Engineer: A tryptophan sits among the helices at this site on the target, a DUF3037 family protein from Actinomycetes. The binder is an 80-residue minibinder.

Target sequence: MSTLAYQYVVLRAVPRIEREEFVNIAVVLHCKESNYLALRSGPWRERVLALDPAADTGAIARSLEGVAQVCAPPDGHFASEMTTSERFGWLAAPRSVVVQPGPAHGGTTADPVAQLTALCSEYVDVPRDS

Starting binder: GESLAEEAERLADEYARRLPPEERERWRRLFRNAAFILFTLGVPPGEVARHLSNPRRGQRFVRRVLRRYGPRGLLPFLRQ

Modelled complex:
């Protein structure tokens, strides 16, 4: 079993763009060799609302649903004719919107699905002792 | 609730019905793509629908969305 190169971004909720504050809400991981592109989110609503009680959690949830569809687009979706590399590039592009990607990172893994789960746990999940 | 895909299709169909028959299929697809992009960027569906009340203003809005946020693969569809 060979190891596979992957890249990922952490997605951030940015309730008030002018304040430059954010909460990690999801990870998107891309592995070109296995043609794998997926999103995994974790619990974010309480943390976002603690940061900004007026945050539009509906907009954040819709944005995450949209990202999931870019990862696995239905027929007729703008991403359906794009490669997984092109779709990751679109998702990772810097934007001044309510859900923003952080910097791209990379690594190697034998199992991209397990790697995504581990990354989401590390970046997004609430520590048990907090 | 209505899924993101279902809502984008519904709004695209409603918009296209306001256009001349020869423009409907092209602009239905362009609008659907713009709606998917805007929903992914966190724009509420009601705000998207508001931009489509006037067909010519809606076409201009869709072009701006696709040029600014669309993937390069959509550029050929913007030419007339």
């Amino acid at each position: 079993m060979s190891t596979l190169a992957y890249q990922y971004v952490v997605l951030r909720a940015v309730p008030r763009i002018e304040r430059e504050e954010f909460v990690n809400i999801a990870v998107v991981l891309h592995c070109k060799e296995s043609n794998y592109l997926a999103l995994r989110s974790g619990p974010w609503r309480e943390r976002v609302l603690a940061l900004d009680p007026a945050a539009d959690t509906g907009a954040i949830a819709r944005s995450l649903e949209g990202v999931a569809q870019v990862c696995a687009p239905p027929d007729g979706h703008f991403a359906s004719e794009m490669t997984t590399s092109e779709r990751f590039g679109w998702l990772a592009a810097p934007r001044s919107v309510v859900v923003q990607p952080g910097p791209a990172h990379g690594g190697t893994t034998a199992d991209p699905v397990a790697q995504l789960t581990a990354l989401c746990s590390e970046y997004v999940d609430v520590p048990r002792d907090s | 609730g209505e899924s993101l895909a279902e809502e984008a299709e519904r709004l695209a169909d409603e918009y296209a019905r306001r256009l001349p028959p020869e423009e409907r299929e092209r602009w239905r697809r362009l609008f659907r793509n713009a709606a998917f992009i805007l929903f992914t960027l966190g724009v509420p569906p009601g705000e998207v629908a508001r931009h489509l009340s006037n067909p010519r203003r809606g076409q201009r809005f869709v072009r701006r969305v696709l040029r600014r946020y669309g993937p390069r693969g959509l550029l050929p569809f913007l030419r007339q």

Analyst: That is target W90, which shares the site with F78 and a helical stretch from R62 to V70. Every structure and outcome here is computed, with no laboratory measurement behind it.

Engineer: Gain, loss or no change from F39L, in the binder's second helix?

Analyst: A predicted loss. Both side chains only graze target R62 and S63, but binder T40 loses touch with target V67, so the effect may be indirect.

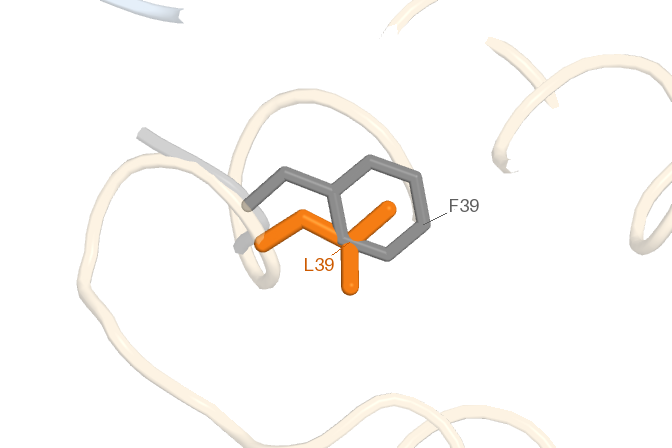
F39L, with no target residue close enough to draw; close-ups show old side chains in gray, new in orange and target residues in blue. The close-ups each come from a single predicted structure, whose polar contacts are dashed; the discussion ignores those that don't recur across predictions.

Engineer: True or false: T40R would cost the binder some binding.

Analyst: True, a large predicted loss. T40 rests against target G66, V67 and W90, its backbone hydrogen-bonding to S63. Arginine yields no reliable complex, probably because this greasy spot suits a charge poorly.

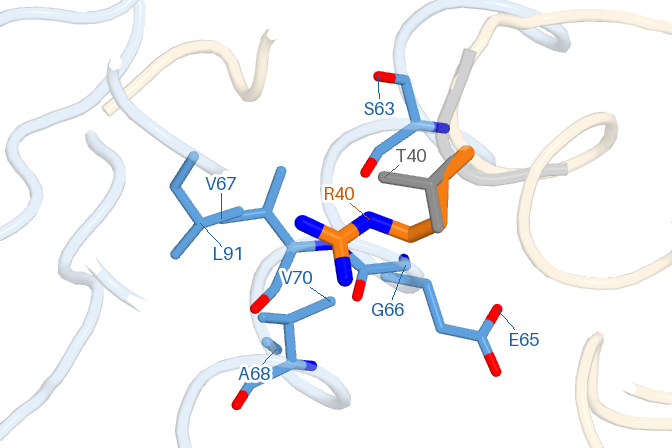
T40R overlaid on the earlier pose, near target S63, G66 and V67.

Engineer: Would T40W with G42N tighten or loosen the grip?

Analyst: Loosen it greatly, the prediction says, leaving the binder's placement uncertain. Tryptophan may crowd the threonine's spot, or the loop beside target A59 and V98 may need its glycine.

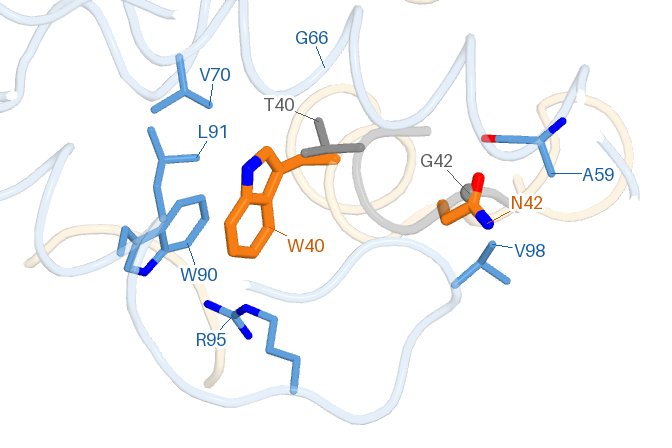
T40W and G42N, with target A59, G66, W90 and V98.

Engineer: How does N33D change binding?

Analyst: It leaves predicted binding about as is. This second-helix residue gives up a hydrogen bond to the backbone of target F78 but still touches that residue, so the bond looks dispensable.

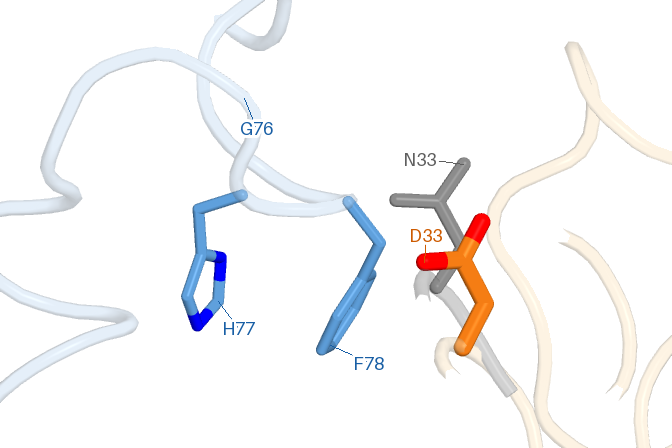
N33D beside target G76, H77 and F78.

Engineer: Will L4P with T40M let the binder engage more strongly?

Analyst: Yes, in the prediction, and this candidate becomes the current lead. Methionine, flexible and nonpolar, keeps the threonine's contacts and reaches target V70. In the first helix, P4 loses leucine's backbone bond to target E65 but lies against E65 and G66, while binder S3 and A5 gain hydrogen bonds to target Q69. Either change could be responsible.

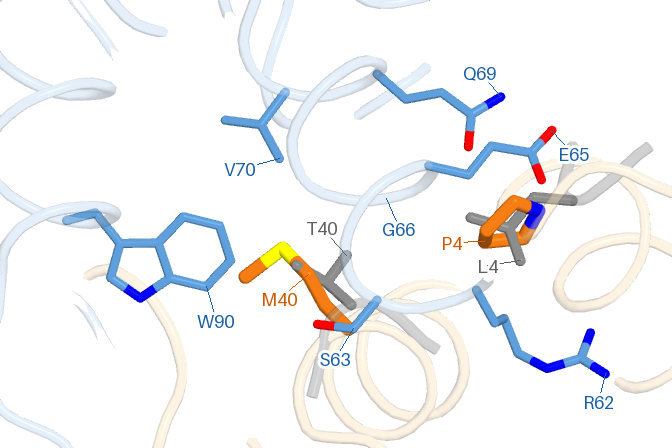
T40M and L4P, with target E65, G66, Q69, V70 and W90.

Engineer: Gain, loss or no change from E2Q, N33F, P45G and L74G together?

Analyst: A large predicted loss. F33 adds contact with target W90, but the glycines drop P45's contact with target R62 and L74's with F78. Binder I37 and P71 also leave F78, while position 2 stays uninvolved. Lost packing plausibly outweighs the new ring.

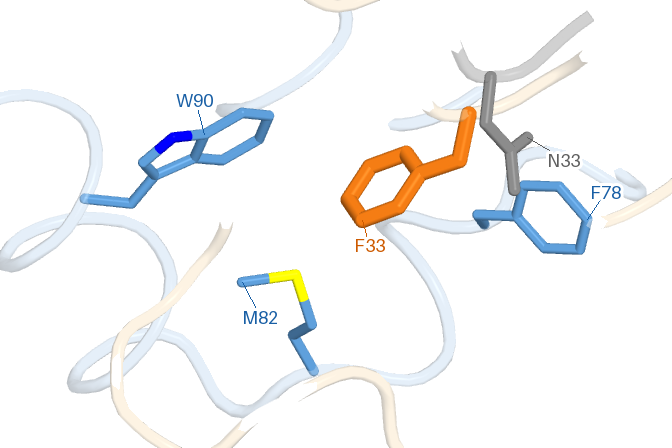
N33F near target F78, M82 and W90.

Engineer: True or false: R32F with G42W would weaken binding.

Analyst: True, severely, as modelled, and no trustworthy complex emerges. R32 only skims target G76, and G42 skims A59 and V98. Tryptophan may not fit that loop, though R32F could contribute.

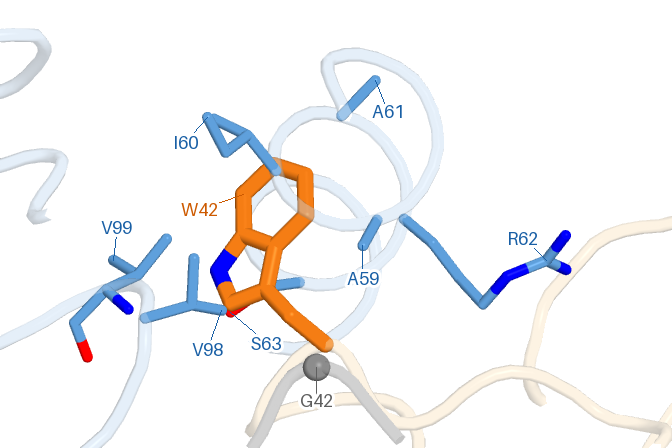
G42W overlaid on the earlier pose, near target A59, R62 and V98.

Engineer: Would P4S tighten or loosen the grip?

Analyst: It is predicted to loosen it sharply. Serine hydrogen-bonds to target E65, but proline's packing goes, along with the bonds from binder S3 and A5 to target Q69. The rigid ring probably positions its neighbours.

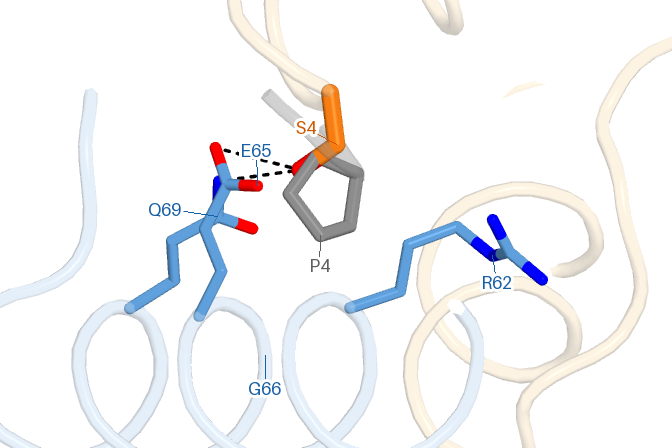
P4S beside target E65, G66 and Q69.

Engineer: What do E7V and F36L do to binding?

Analyst: They erode it badly in the prediction. F36, in the second helix, spans target G66, Q69, V70, H77 and F78, whereas leucine reaches only F78. The binder's bonds to Q69 vanish too. Position 7 has no lasting contact either way, so I suspect the missing ring.

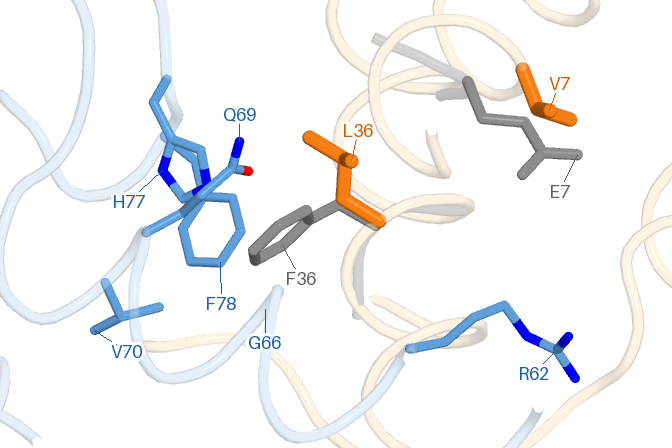
F36L and E7V, with target G66, Q69, V70, H77 and F78.

Engineer: Will F39H, M40Q, L41A and P71A together strengthen engagement?

Analyst: No, predicted binding is far weaker, with no dependable placement. In the current lead, F39 meets target R62, M40 meets V67 and W90, L41 meets V97, and P71 meets F78, M82 and W90. Making them all smaller or more polar likely strips too much nonpolar surface.

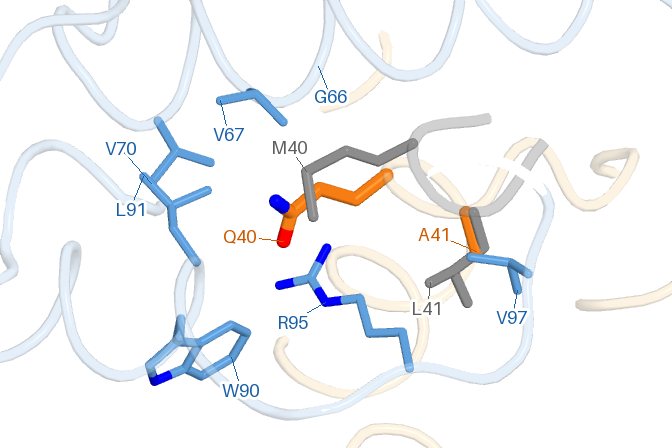
M40Q and L41A, with target V67, W90 and V97.

Engineer: Gain, loss or no change from P4V, F36L, Y69L and P71R?

Analyst: A heavy predicted loss, with the complex unresolved. The contacts of P4, F36 and P71 are all at stake, as is binder Y69's backbone bond to target W90. No single change can be blamed.

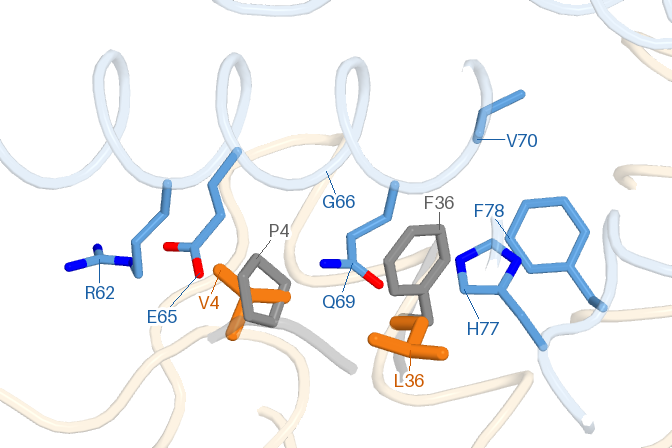
F36L and P4V, with target E65, G66, V70 and F78.

Engineer: True or false: F36Y would cost some binding.

Analyst: True, a great deal by prediction, and no credible arrangement remains. Tyrosine adds only a hydroxyl, so the space by target V70, H77 and F78 may lack room or a bonding partner for it.

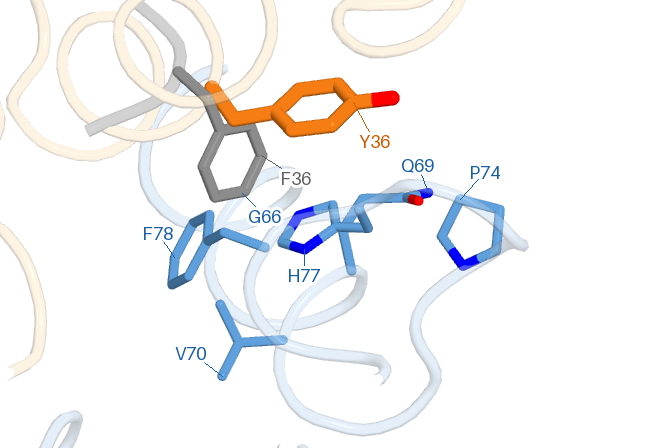
F36Y among target G66, V70, P74, H77 and F78.

Engineer: Would R72P tighten or loosen the grip?

Analyst: Tighten it, as computed, making this the current lead. Neither residue holds a target contact, so contacts don't explain it. Proline may steady the start of the fifth helix, right beside binder P71.

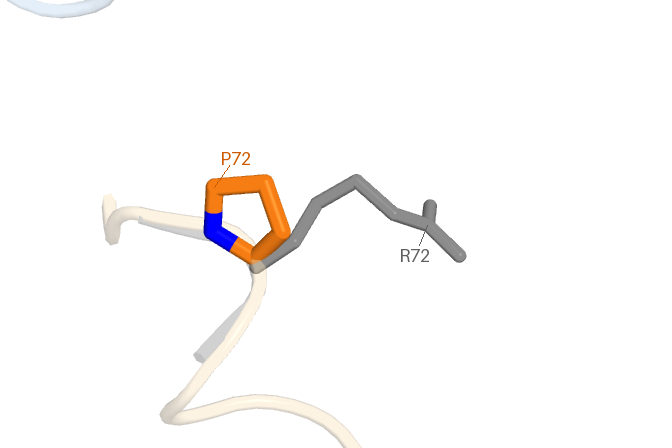
R72P, with no target residue close enough to draw.

Engineer: How do L41M, R68P, G70Y and P71K together affect binding?

Analyst: They greatly erode predicted binding, and the binder's position becomes unclear. L41 had lain against target R95 and V97, and P71 against F78, M82 and W90. R68 is away from the target and G70 just brushes W90, but proline in the fourth helix or tyrosine in the following loop could distort the fold.

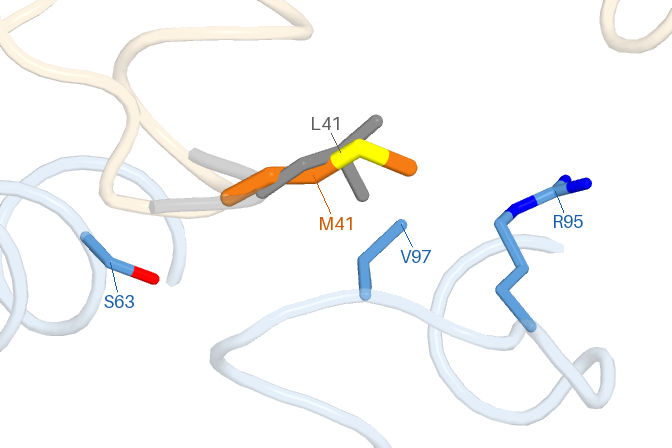
L41M overlaid on the earlier pose, near target S63, R95 and V97.

Engineer: Will S3L make the binder engage more strongly?

Analyst: No, about as strongly in the prediction, so it isn't kept. Near the binder's tip, leucine trades a hydrogen bond to target Q69 for packing against E65 and Q69. Binder E6 now bonds to Q69, perhaps compensating.

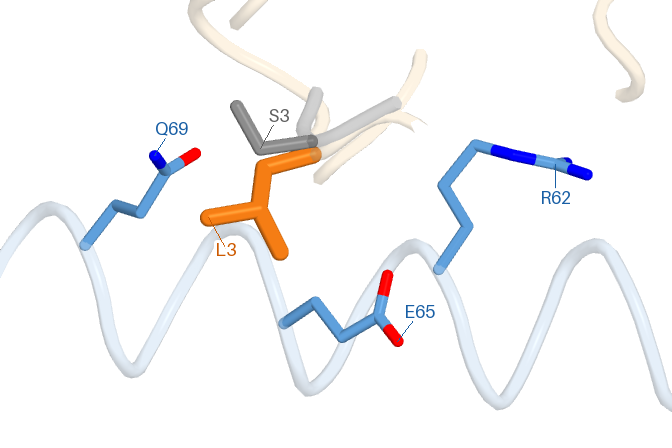
S3L beside target R62, E65 and Q69.

Engineer: Gain, loss or no change from N33D on the current lead?

Analyst: No real change is predicted, and N33 stays. Both residues simply touch target F78, and their similar shape seems to matter more than charge.

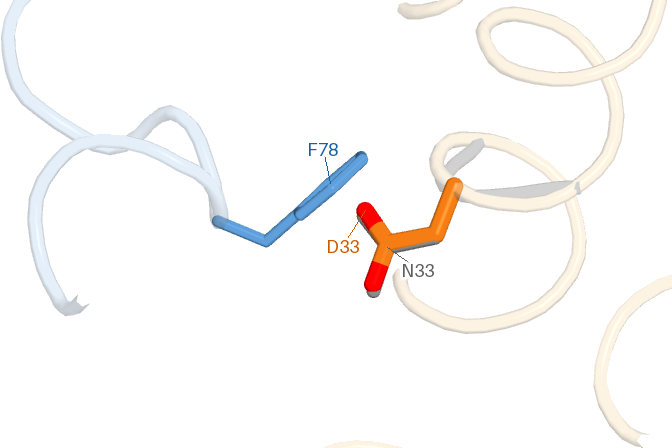
N33D beside target F78.

Engineer: True or false: A5G, E7S, I37F and F39D would cost binding.

Analyst: True, the predicted loss is large and no convincing complex forms. In the current lead, A5's backbone bonds to target Q69, E7 forms a salt bridge with R62, F39 touches R62, and I37 fits against F78 and W90. Crowding at 37, a looser first helix or lost R62 contacts could each contribute.

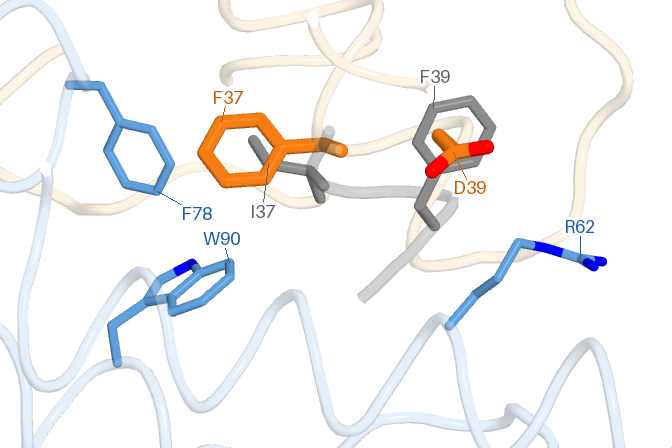
I37F and F39D, with target R62, F78 and W90.

Engineer: Would S3T, F39L, P44S and G58A together tighten or loosen the grip?

Analyst: Tighten it, by prediction, and all are carried forward. T3 keeps the bond to target Q69, and L39 still meets R62. The backbones of binder G42 and V43 gain hydrogen bonds to R62, which loses binder P4 and the E7 salt bridge. Serine at 44 may let that loop adjust, and A58, away from the target, may stabilise the fourth helix. None earns the credit alone, and F39L by itself fared worse in the starting design.

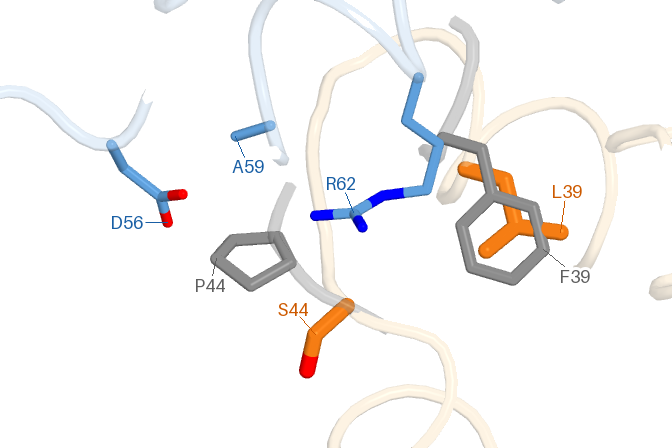
F39L and P44S, with target D56, A59 and R62.

Engineer: Which design is best overall?

Analyst: That last candidate, with a confidently modelled interface and predicted binding far better than at the start. It carries S3T, L4P, F39L, T40M, P44S, G58A and R72P.

Final binder: GETPAEEAERLADEYARRLPPEERERWRRLFRNAAFILLMLGVSPGEVARHLSNPRRAQRFVRRVLRRYGPPGLLPFLRQ

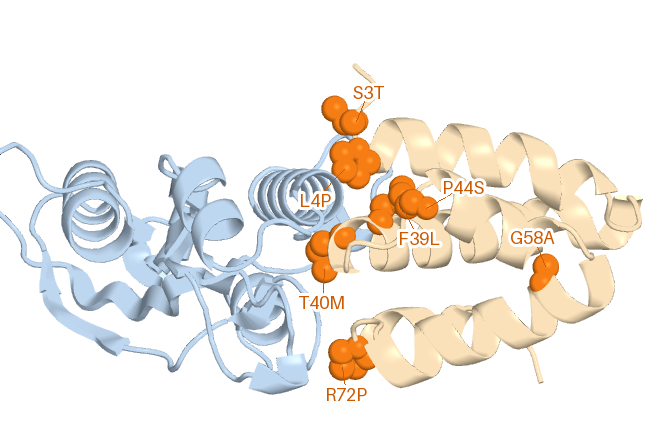
The final complex, target in pale blue and binder in pale orange, with side chains that differ from the start as orange spheres.

Engineer: So what does this target want from a binder?

Analyst: The predictions favor a nonpolar face on the second helix: phenylalanine at binder 36 between target G66 and F78, flexible methionine at 40 against V67 and W90, and aliphatic I37 and L41 alongside. Binder P71 and L74 add cover around target F78. Proline is favored at binder 4, with neighbours bonding to target Q69, and at 72, off the interface. In the best design, the loop backbone at binder 42 and 43 holds target R62.

Binder positions 3 and 33 allow some variety. The predictions argue against arginine at 40, tyrosine at 36 and serine at 4. Enlarging G42, shrinking F36 and replacing P71 also look risky, though those appear only alongside other changes.